# Substitutions in a nanobody against a Tellurirhabdus DUF7683 protein

The target is a DUF7683 domain-containing protein from Tellurirhabdus, possibly a single domain of it: MALDTEDPGPIQRVVSVFEKESSQFVKLIPLQHFSLEKYKATFDVPANDPSMHEFYEISPEHMPLFRDENIGFAFDEHIYYVECARIEKESSA

The starting nanobody, numbered sequentially along its chain: QVQLQESGGGLVQPGGSLRLSCAASGSSIIGNQMGWYRQAPGKQREPVAISTPDGSTEYAEPVKGRFTISRDNAQNKVYLQMNSLKPEDTAVYYCWLFDRSRFTLSWGQGTQVTVSS

Structure prediction before any mutation:
């Protein structure tokens, strides 16, 4: 059966960082502590994205979620999003 | 398919040093973000170091001043120099690569570092 070909693979919850003035990508930060329940209680997550697979902009009111993350937020210089990165399945060549 | 292979782990006394290597194949480290995470028994993975293509580096607070991430583009390798090791540094260390164009993360298999008390 080819059911495995429909599996998108596992995801890593991340913070993506962009320069505010240029919108250029700066870096990706893998999240250490993600809780769908806690994040949905804080972000305005629409009903058609119940697993938070879309990207969500981080604002100062969201800071309690990130207290245990190693992220130095500088909102005057950067824009931050919570989003998903696909994890590459490892295989032998 | 990207493959990452860590090496250089082992048993070391407190205060000692180790140098971890991460050999990448299937993709170049040039233009991609690289990093190191670690996971101690019974704990979640935690960040250690990040290297961005523009030459910037960042370190988690517990390792600042003791660990250094570096690259060898010619050999397609990333290193983690670990000095002044402490028992709390005991963990499996994982190399990772972020491919910006594909928005994809790749993880290595890990290498054990044990700092005996």
């Amino acid at each position: 059966m080819a059911l495995d070909t429909e599996d998108p693979g596992p995801i890593q919850r991340v913070v993506s960082v962009f320069e505010k003035e240029s919108s250029q990508f700066v870096k990706l930060i893998p999240l250490q502590h993600f809780s769908l329940e806690k994040y949905k209680a804080t972000f305005d997550v629409p009903a058609n994205d119940p697993s938070m697979h879309e990207f969500y902009e981080i604002s100062p009111e969201h800071m309690p979620l990130f207290r245990d993350e190693n992220i130095g937020f500088a909102f005057d210089e950067h824009i931050y999003y919570v989003e998903c990165a696909r994890i590459e399945k490892e295989s032998s060549a | 398919q990207v493959q990452l292979q860590e090496s250089g782990g082992g048993l070391v006394q407190p205060g000692g040093s180790l140098r971890l290597s991460c050999a990448a194949s299937g993709s170049s480290i040039i233009g991609n973000q690289m990093g190191w995470y670690r996971q101690a028994p019974g704990k979640q993975r935690e960040p250690v170091a990040i290297s961005t293509p523009d030459g910037s580096t960042e370190y988690a607070e517990p390792v600042k001043g003791r660990f250094t991430i570096s690259r060898d583009n010619a050999q397609n390798k990333v290193y983690l120099q670990m000095n002044s090791l402490k028992p709390e540094d005991t963990a499996v260390y994982y190399c990772w690569l972020f491919d910006r164009s594909r928005f994809t993360l790749s993880w290595g298999q890990g290498t054990q570092v044990t700092v005996s008390s």

All structures and binding effects described here come from computation, and none has been measured.

## Round 1: E58P

E58P, in the binder's CDR2, ranks far worse than the starting design. The glutamate lies against target K27 and forms a salt bridge with it, whereas the proline variant cannot be placed on the target with confidence. Proline removes the charge and also constrains the backbone, so either effect could be responsible.

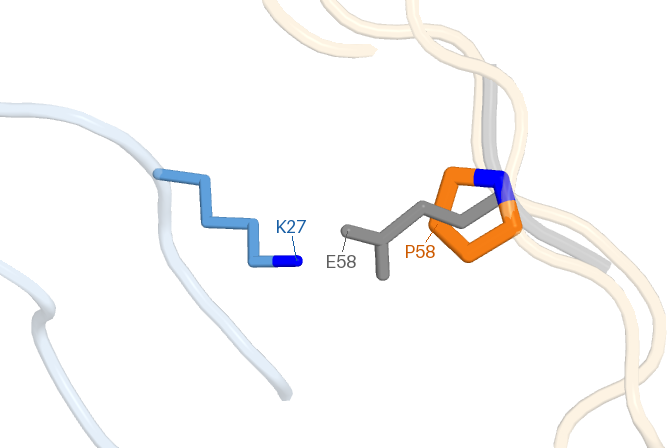
E58P beside target K27, with the old side chain in gray, the new one in orange and target residues in blue. In every panel, a dashed line is a polar contact in that particular model; only those that persist from model to model count as bonds in the text.

## Round 2: S106D

With S106D in CDR3, the modelled interface deteriorates sharply. The serine only grazes target E88, and the aspartate variant has no reliable binding mode. A larger side chain may be hard to accommodate here, and a carboxylate next to E88 would add repulsion.

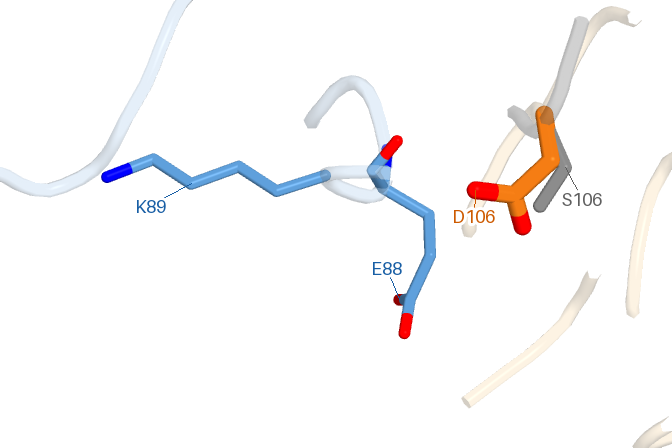
S106D overlaid on the earlier design's pose, near target E88 and K89.

## Round 3: R100E

R100E, also in CDR3, outperforms the starting design in silico. Arginine and glutamate both rest against target F25, presumably through their methylene groups, while binder L105 loses its contact with target A85. No new salt bridge appears, so the contacts do not explain why reversing the charge helps. The R100E design becomes the current lead.

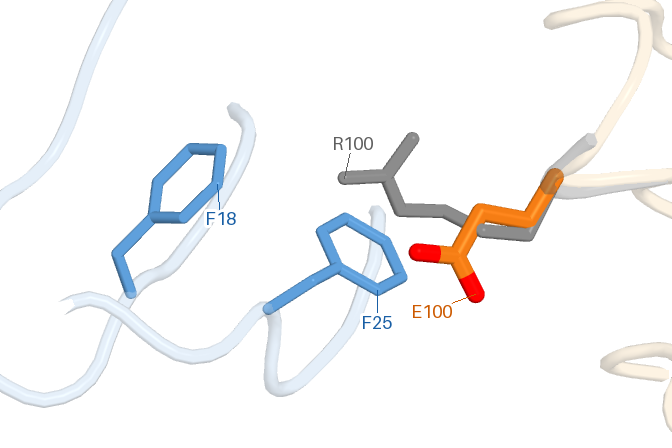
R100E with target F18 and F25.

## Round 4: F103I

F103I is predicted to be strongly deleterious. This CDR3 phenylalanine packs against target L28, E83, C84 and A85, while its main chain hydrogen-bonds to that of target R86. With isoleucine, no dependable pose emerges. Hydrophobicity alone seems insufficient, perhaps because a short, branched side chain cannot cover the strand surface as a flat ring does.

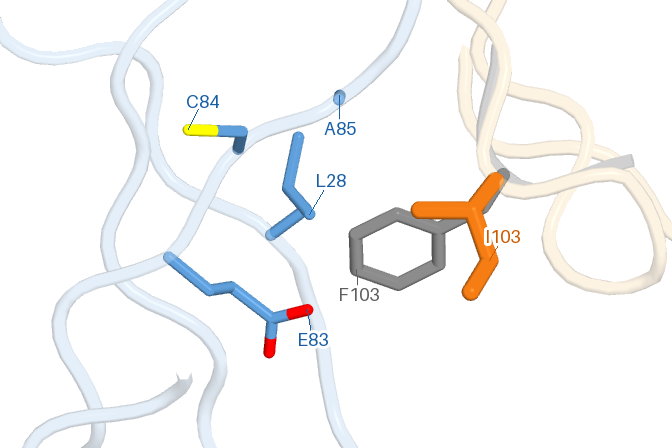
F103I with target L28, E83, C84 and A85.

## Round 5: T104Q

T104Q ranks worse than the current lead. The CDR3 threonine sits against target R86 and E88, and glutamine keeps that packing while adding hydrogen bonds to both. Elsewhere, binder L105 trades target P30 for A85, and the backbone of binder V2 bonds to E88.

The extra bonds evidently do not pay for the change. Both neighbours of position 104 pair with the target's main chain, so a β-branched residue that favors an extended backbone may be worth more.

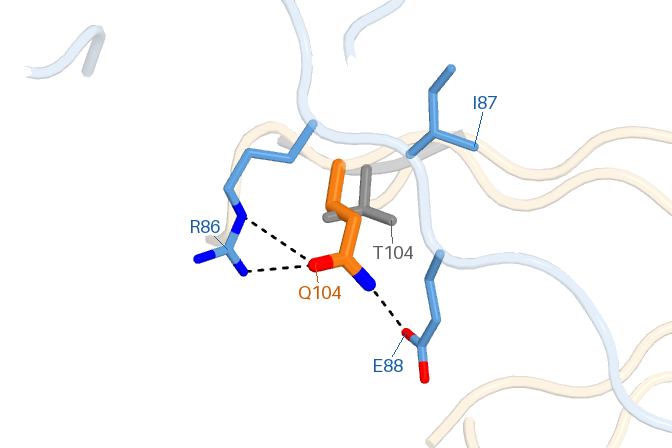
T104Q with target R86, I87 and E88.

## Round 6: T52L

The modelled interface improves with T52L in CDR2. Threonine only brushes target K27, and leucine reaches V26 as well, though just as lightly. Binder W107 also gains packing against target P30. A larger nonpolar side chain may suit the valine and the aliphatic stem of the lysine, but such faint contacts explain little. The current lead now carries R100E and T52L.

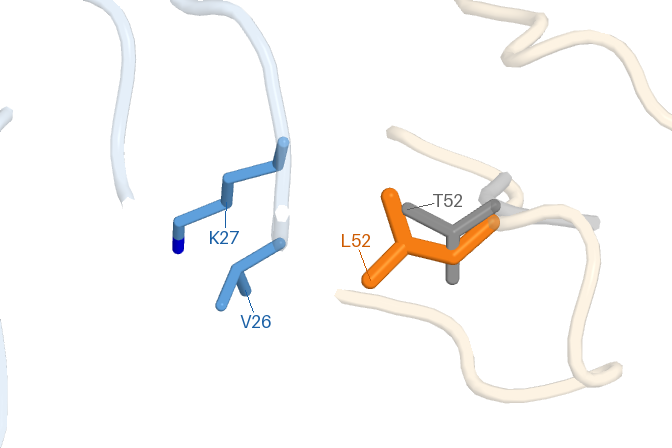
T52L with target V26 and K27.

## Round 7: L105E

L105E underperforms the current lead by a wide margin in silico. The CDR3 leucine nestles against target Q12, L28 and P30, and its backbone bonds to the backbones of R86 and E88. The glutamate variant yields no trustworthy complex. The likely cost is that of pressing a charge onto a largely nonpolar patch beside the main-chain pairing.

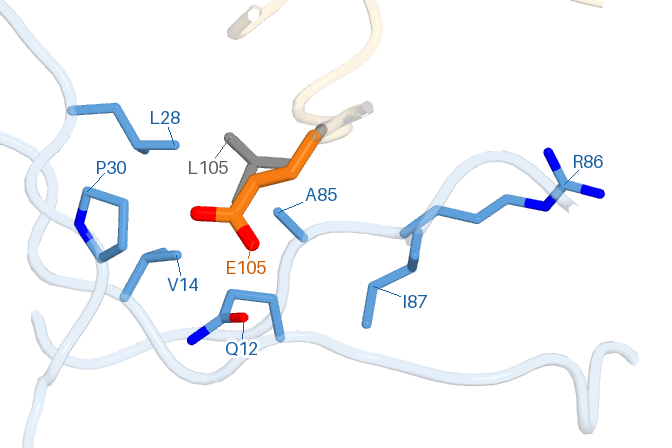
L105E superimposed on the earlier design's pose, among target residues including Q12, L28, P30 and R86.

## Round 8: L105D

L105D also ranks far worse. Leucine's packing on target Q12, L28 and P30 again gives way to an uncertain pose. Aspartate is close to leucine in shape, which suggests that the site needs nonpolar character and that glutamate's length was not the main difficulty.

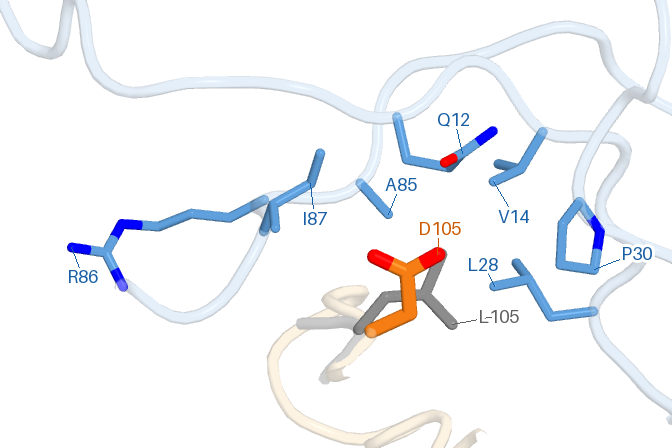
L105D laid over the earlier design's pose, with target residues including Q12, V14, L28 and P30.

## Round 9: Q33F

In CDR1, Q33F is predicted to be highly deleterious. The glutamine lies along target K27 and hydrogen-bonds to the backbone of L28, whereas the phenylalanine variant cannot be positioned reliably. A ring offers no comparable hydrogen bond and may be too bulky against this strand.

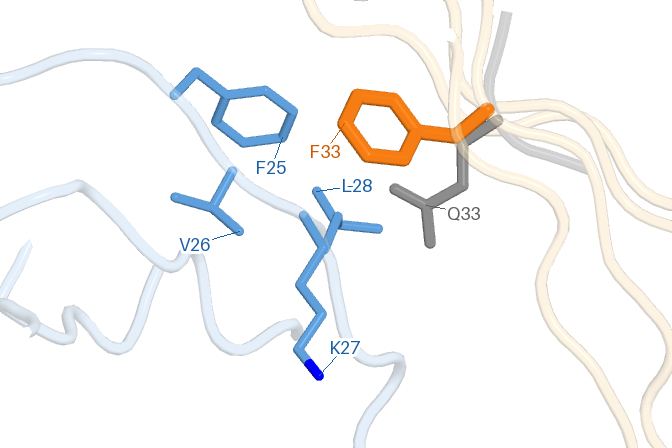
Q33F with target F25, V26, K27 and L28.

## Round 10: F98L

The modelled interface deteriorates markedly with F98L in CDR3. Leucine touches target F25 and L28 just as phenylalanine does, but binder L105 loses target P30, and binder Q3 loses its hydrogen bond to target S91. Having the same partners need not mean an equally good fit: the ring probably covers more surface and makes an aromatic interaction with F25.

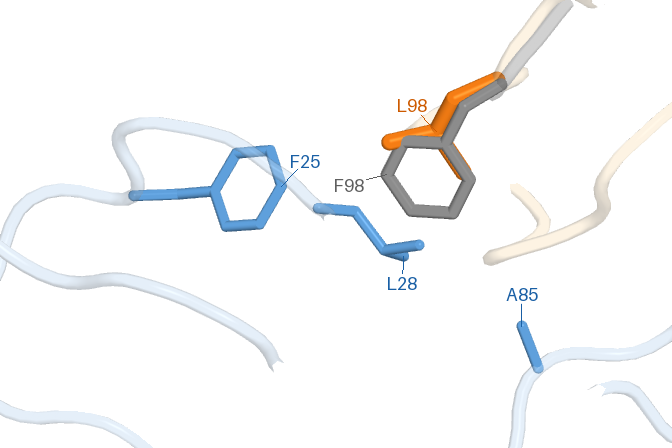
F98L with target F25, L28 and A85.

## Round 11: Q33E

Q33E ranks far below the current lead. Glutamate keeps the contact with target K27 and a hydrogen bond to the L28 backbone, and even adds packing on L28, so the contacts give no obvious reason. It forms no salt bridge with K27, however, and its charge may be poorly compensated. Together with Q33F, this suggests a preference for a neutral polar side chain.

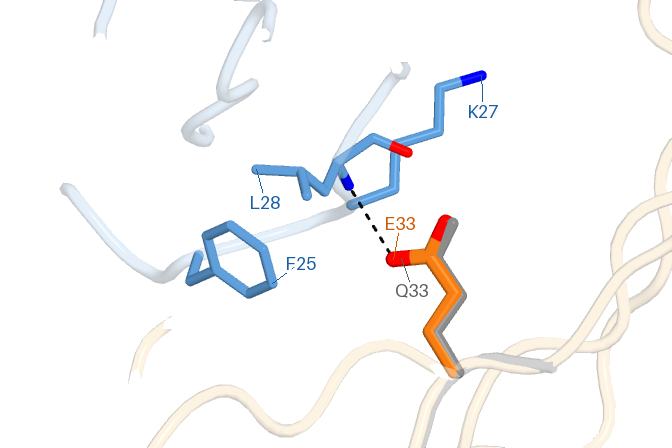
Q33E with target F25, K27 and L28.

## Round 12: F103Q

In silico, F103Q underperforms badly. The main-chain bond to target R86 survives, but the ring's packing on L28, E83, C84 and A85 disappears. Binder T104 and L105 also lose contact with target E88 and Q12, respectively, and new packing by binder Q33 and L52 does not compensate. The ring appears to help seat the adjoining stretch of CDR3.

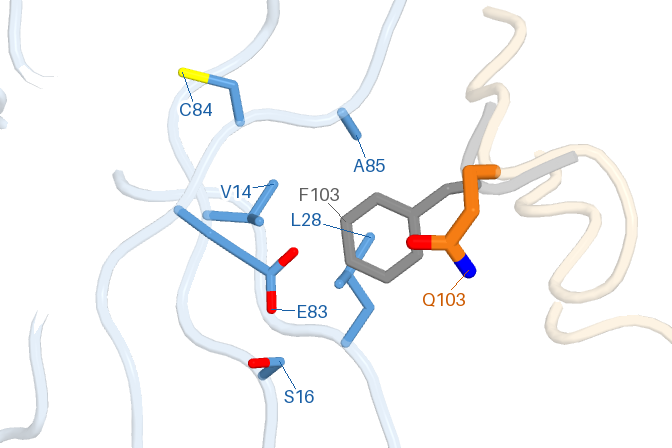
F103Q with target V14, S16, L28, E83, C84 and A85.

## Round 13: T104K

T104K is predicted to be severely deleterious. Lysine keeps threonine's packing on target R86 and E88 and forms a salt bridge with E88, but binder R102 loses its own bridge to that residue. Hydrogen bonds from binder Q3 and the R45 backbone also go.

One ion pair thus replaces another, and the new positive charge sits beside target R86. As with glutamine, a long, flexible side chain seems a poor replacement for compact threonine.

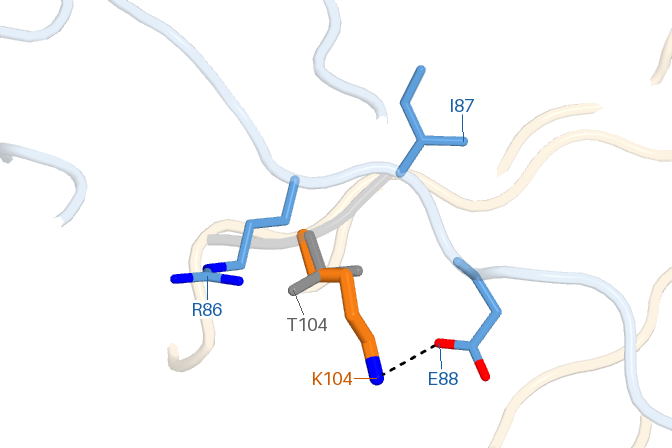
T104K with target R86, I87 and E88.

## Round 14: F103G

F103G ranks much worse than the current lead. Glycine makes only glancing contact with target A85 and R86, losing both the ring's packing and the main-chain bond to R86. Binder L105 loses target Q12, while T104 exchanges packing on E88 for a hydrogen bond. The missing side chain and the added backbone freedom probably both loosen the loop.

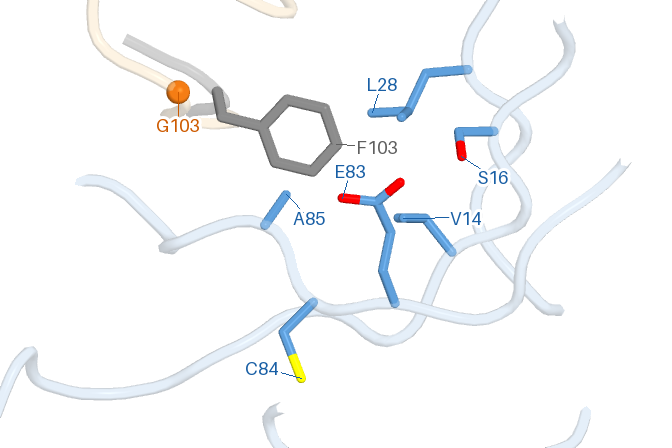
F103G with target V14, S16, L28, E83, C84 and A85.

## Round 15: F103R

With F103R the modelled interface deteriorates, though less than with the other replacements here. Arginine gives up the ring's packing but retains the main-chain bond to target R86 and forms a salt bridge with E83. Binder Q33 also gains contact with target L28. The ion pair plausibly recovers part of what the ring provides.

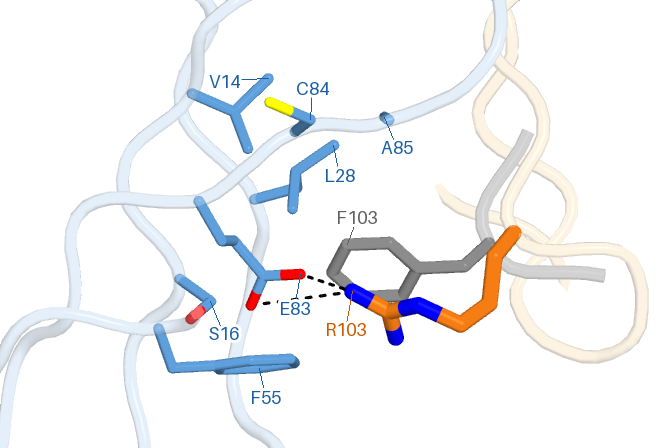
F103R among target residues including V14, L28, F55, E83 and A85.

## Round 16: F98M

F98M underperforms heavily in silico. Phenylalanine sits against target F25 and L28, but with methionine the binder has no well-defined placement. Methionine is hydrophobic and adaptable, so this result, like F98L, points to a need for the breadth and rigidity of a ring.

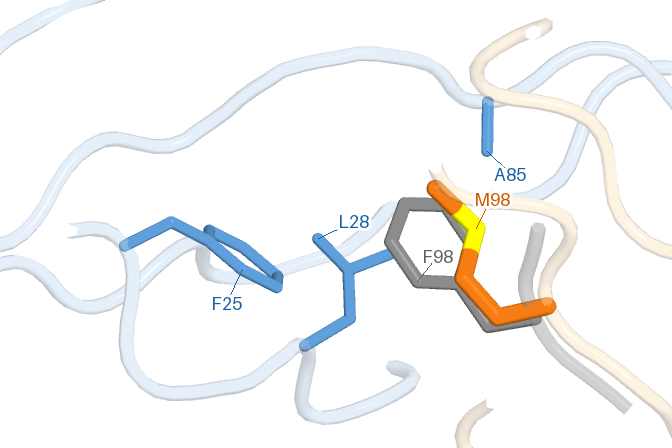
F98M with target F25, L28 and A85.

## Round 17: S106N

S106N is predicted to be strongly deleterious. Asparagine presses against target E88, which serine only skims. Binder Q109 loses its hydrogen bond to target E90 and L105 loses P30, although binder Q44 gains a bond to target H33. Since asparagine is neutral, repulsion cannot account for both substitutions at this position, and limited room is the likelier common cause.

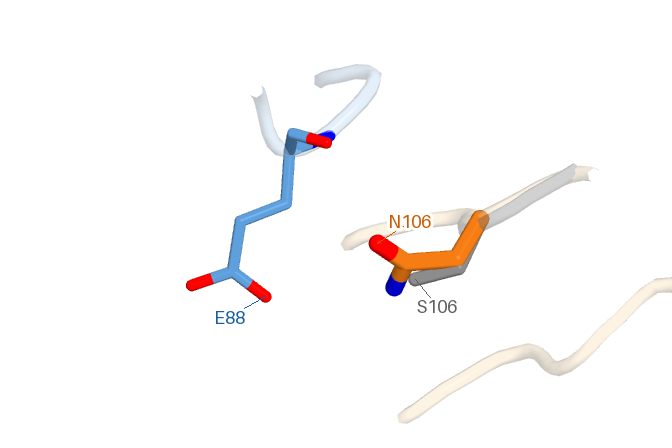
S106N beside target E88.

## Round 18: F98V

The modelled interface deteriorates substantially with F98V. Valine still touches target L28 but no longer reaches F25. Farther away, binder Y37 loses its hydrogen bond to the target P30 backbone and binder P47 loses target Q32, while T104 gains a bond to E88. These changes suggest that a small residue here lets the framework shift on the target.

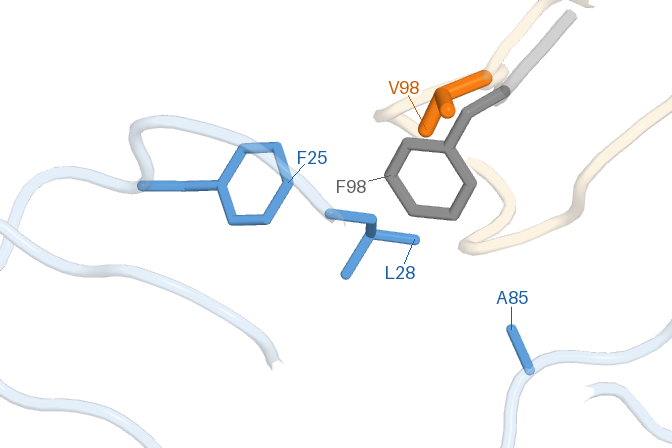
F98V with target F25, L28 and A85.

## Round 19: N32K

N32K, in CDR1, is predicted to be neutral, and the current lead stays. Neither asparagine nor lysine makes a lasting contact with the target. Binder Q33 gains packing on target L28, while the Q3 bond to target S91 and the L105 contact with target P30 are lost. These losses also accompany several deleterious substitutions, so by themselves they are weak explanations for a drop in rank.

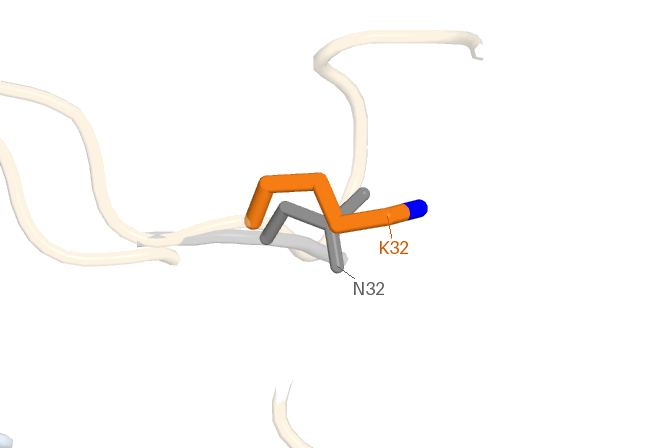
N32K, with no target residue near enough to be drawn.

## The final design

The best design carries R100E and T52L. It ranks far better than the start, and its interface is predicted with moderate confidence.

Its sequence: QVQLQESGGGLVQPGGSLRLSCAASGSSIIGNQMGWYRQAPGKQREPVAISLPDGSTEYAEPVKGRFTISRDNAQNKVYLQMNSLKPEDTAVYYCWLFDESRFTLSWGQGTQVTVSS

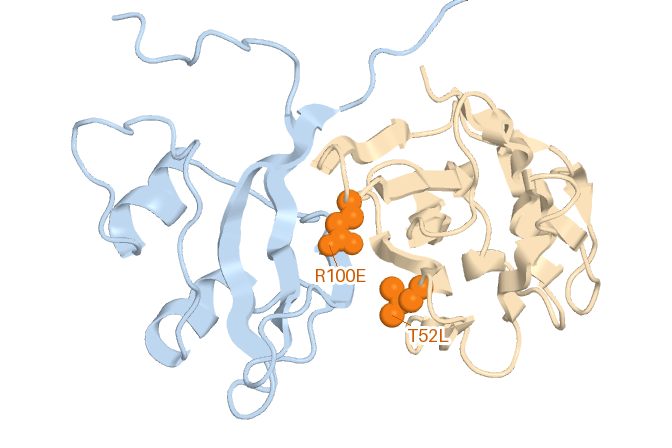
The whole final complex, with the target in pale blue, the binder in pale orange and the side chains that differ from the start as orange spheres.

## What this target wants from a binder

The predictions favor a CDR3 that pairs its backbone with target R86 and E88 and lays hydrophobic side chains on the neighbouring surface. That means phenylalanine at binder position 103 against target L28 and E83 to A85, phenylalanine at 98 against F25 and L28, and leucine at 105 against Q12, L28 and P30. Compact residues are preferred alongside them, with threonine at 104 and serine at 106.

Along target K27 and L28, the models favor a neutral, hydrogen-bonding glutamine at binder position 33 and glutamate over proline at 58. At the margins they prefer glutamate to arginine at 100 and leucine to threonine at 52, for reasons the contacts leave unclear, while position 32 tolerates lysine. Binder Y37, W96 and W107 gather around target P30, and binder R102 pairs with target E88, but these positions remain untested.

The changes to avoid, on these predictions, are non-aromatic residues at 98 or 103, acids at 105, an acid or a bulky ring at 33, and larger side chains at 104 or 106. Above all, the models favor preserving the close fit of CDR3 over adding hydrogen bonds or salt bridges at its expense.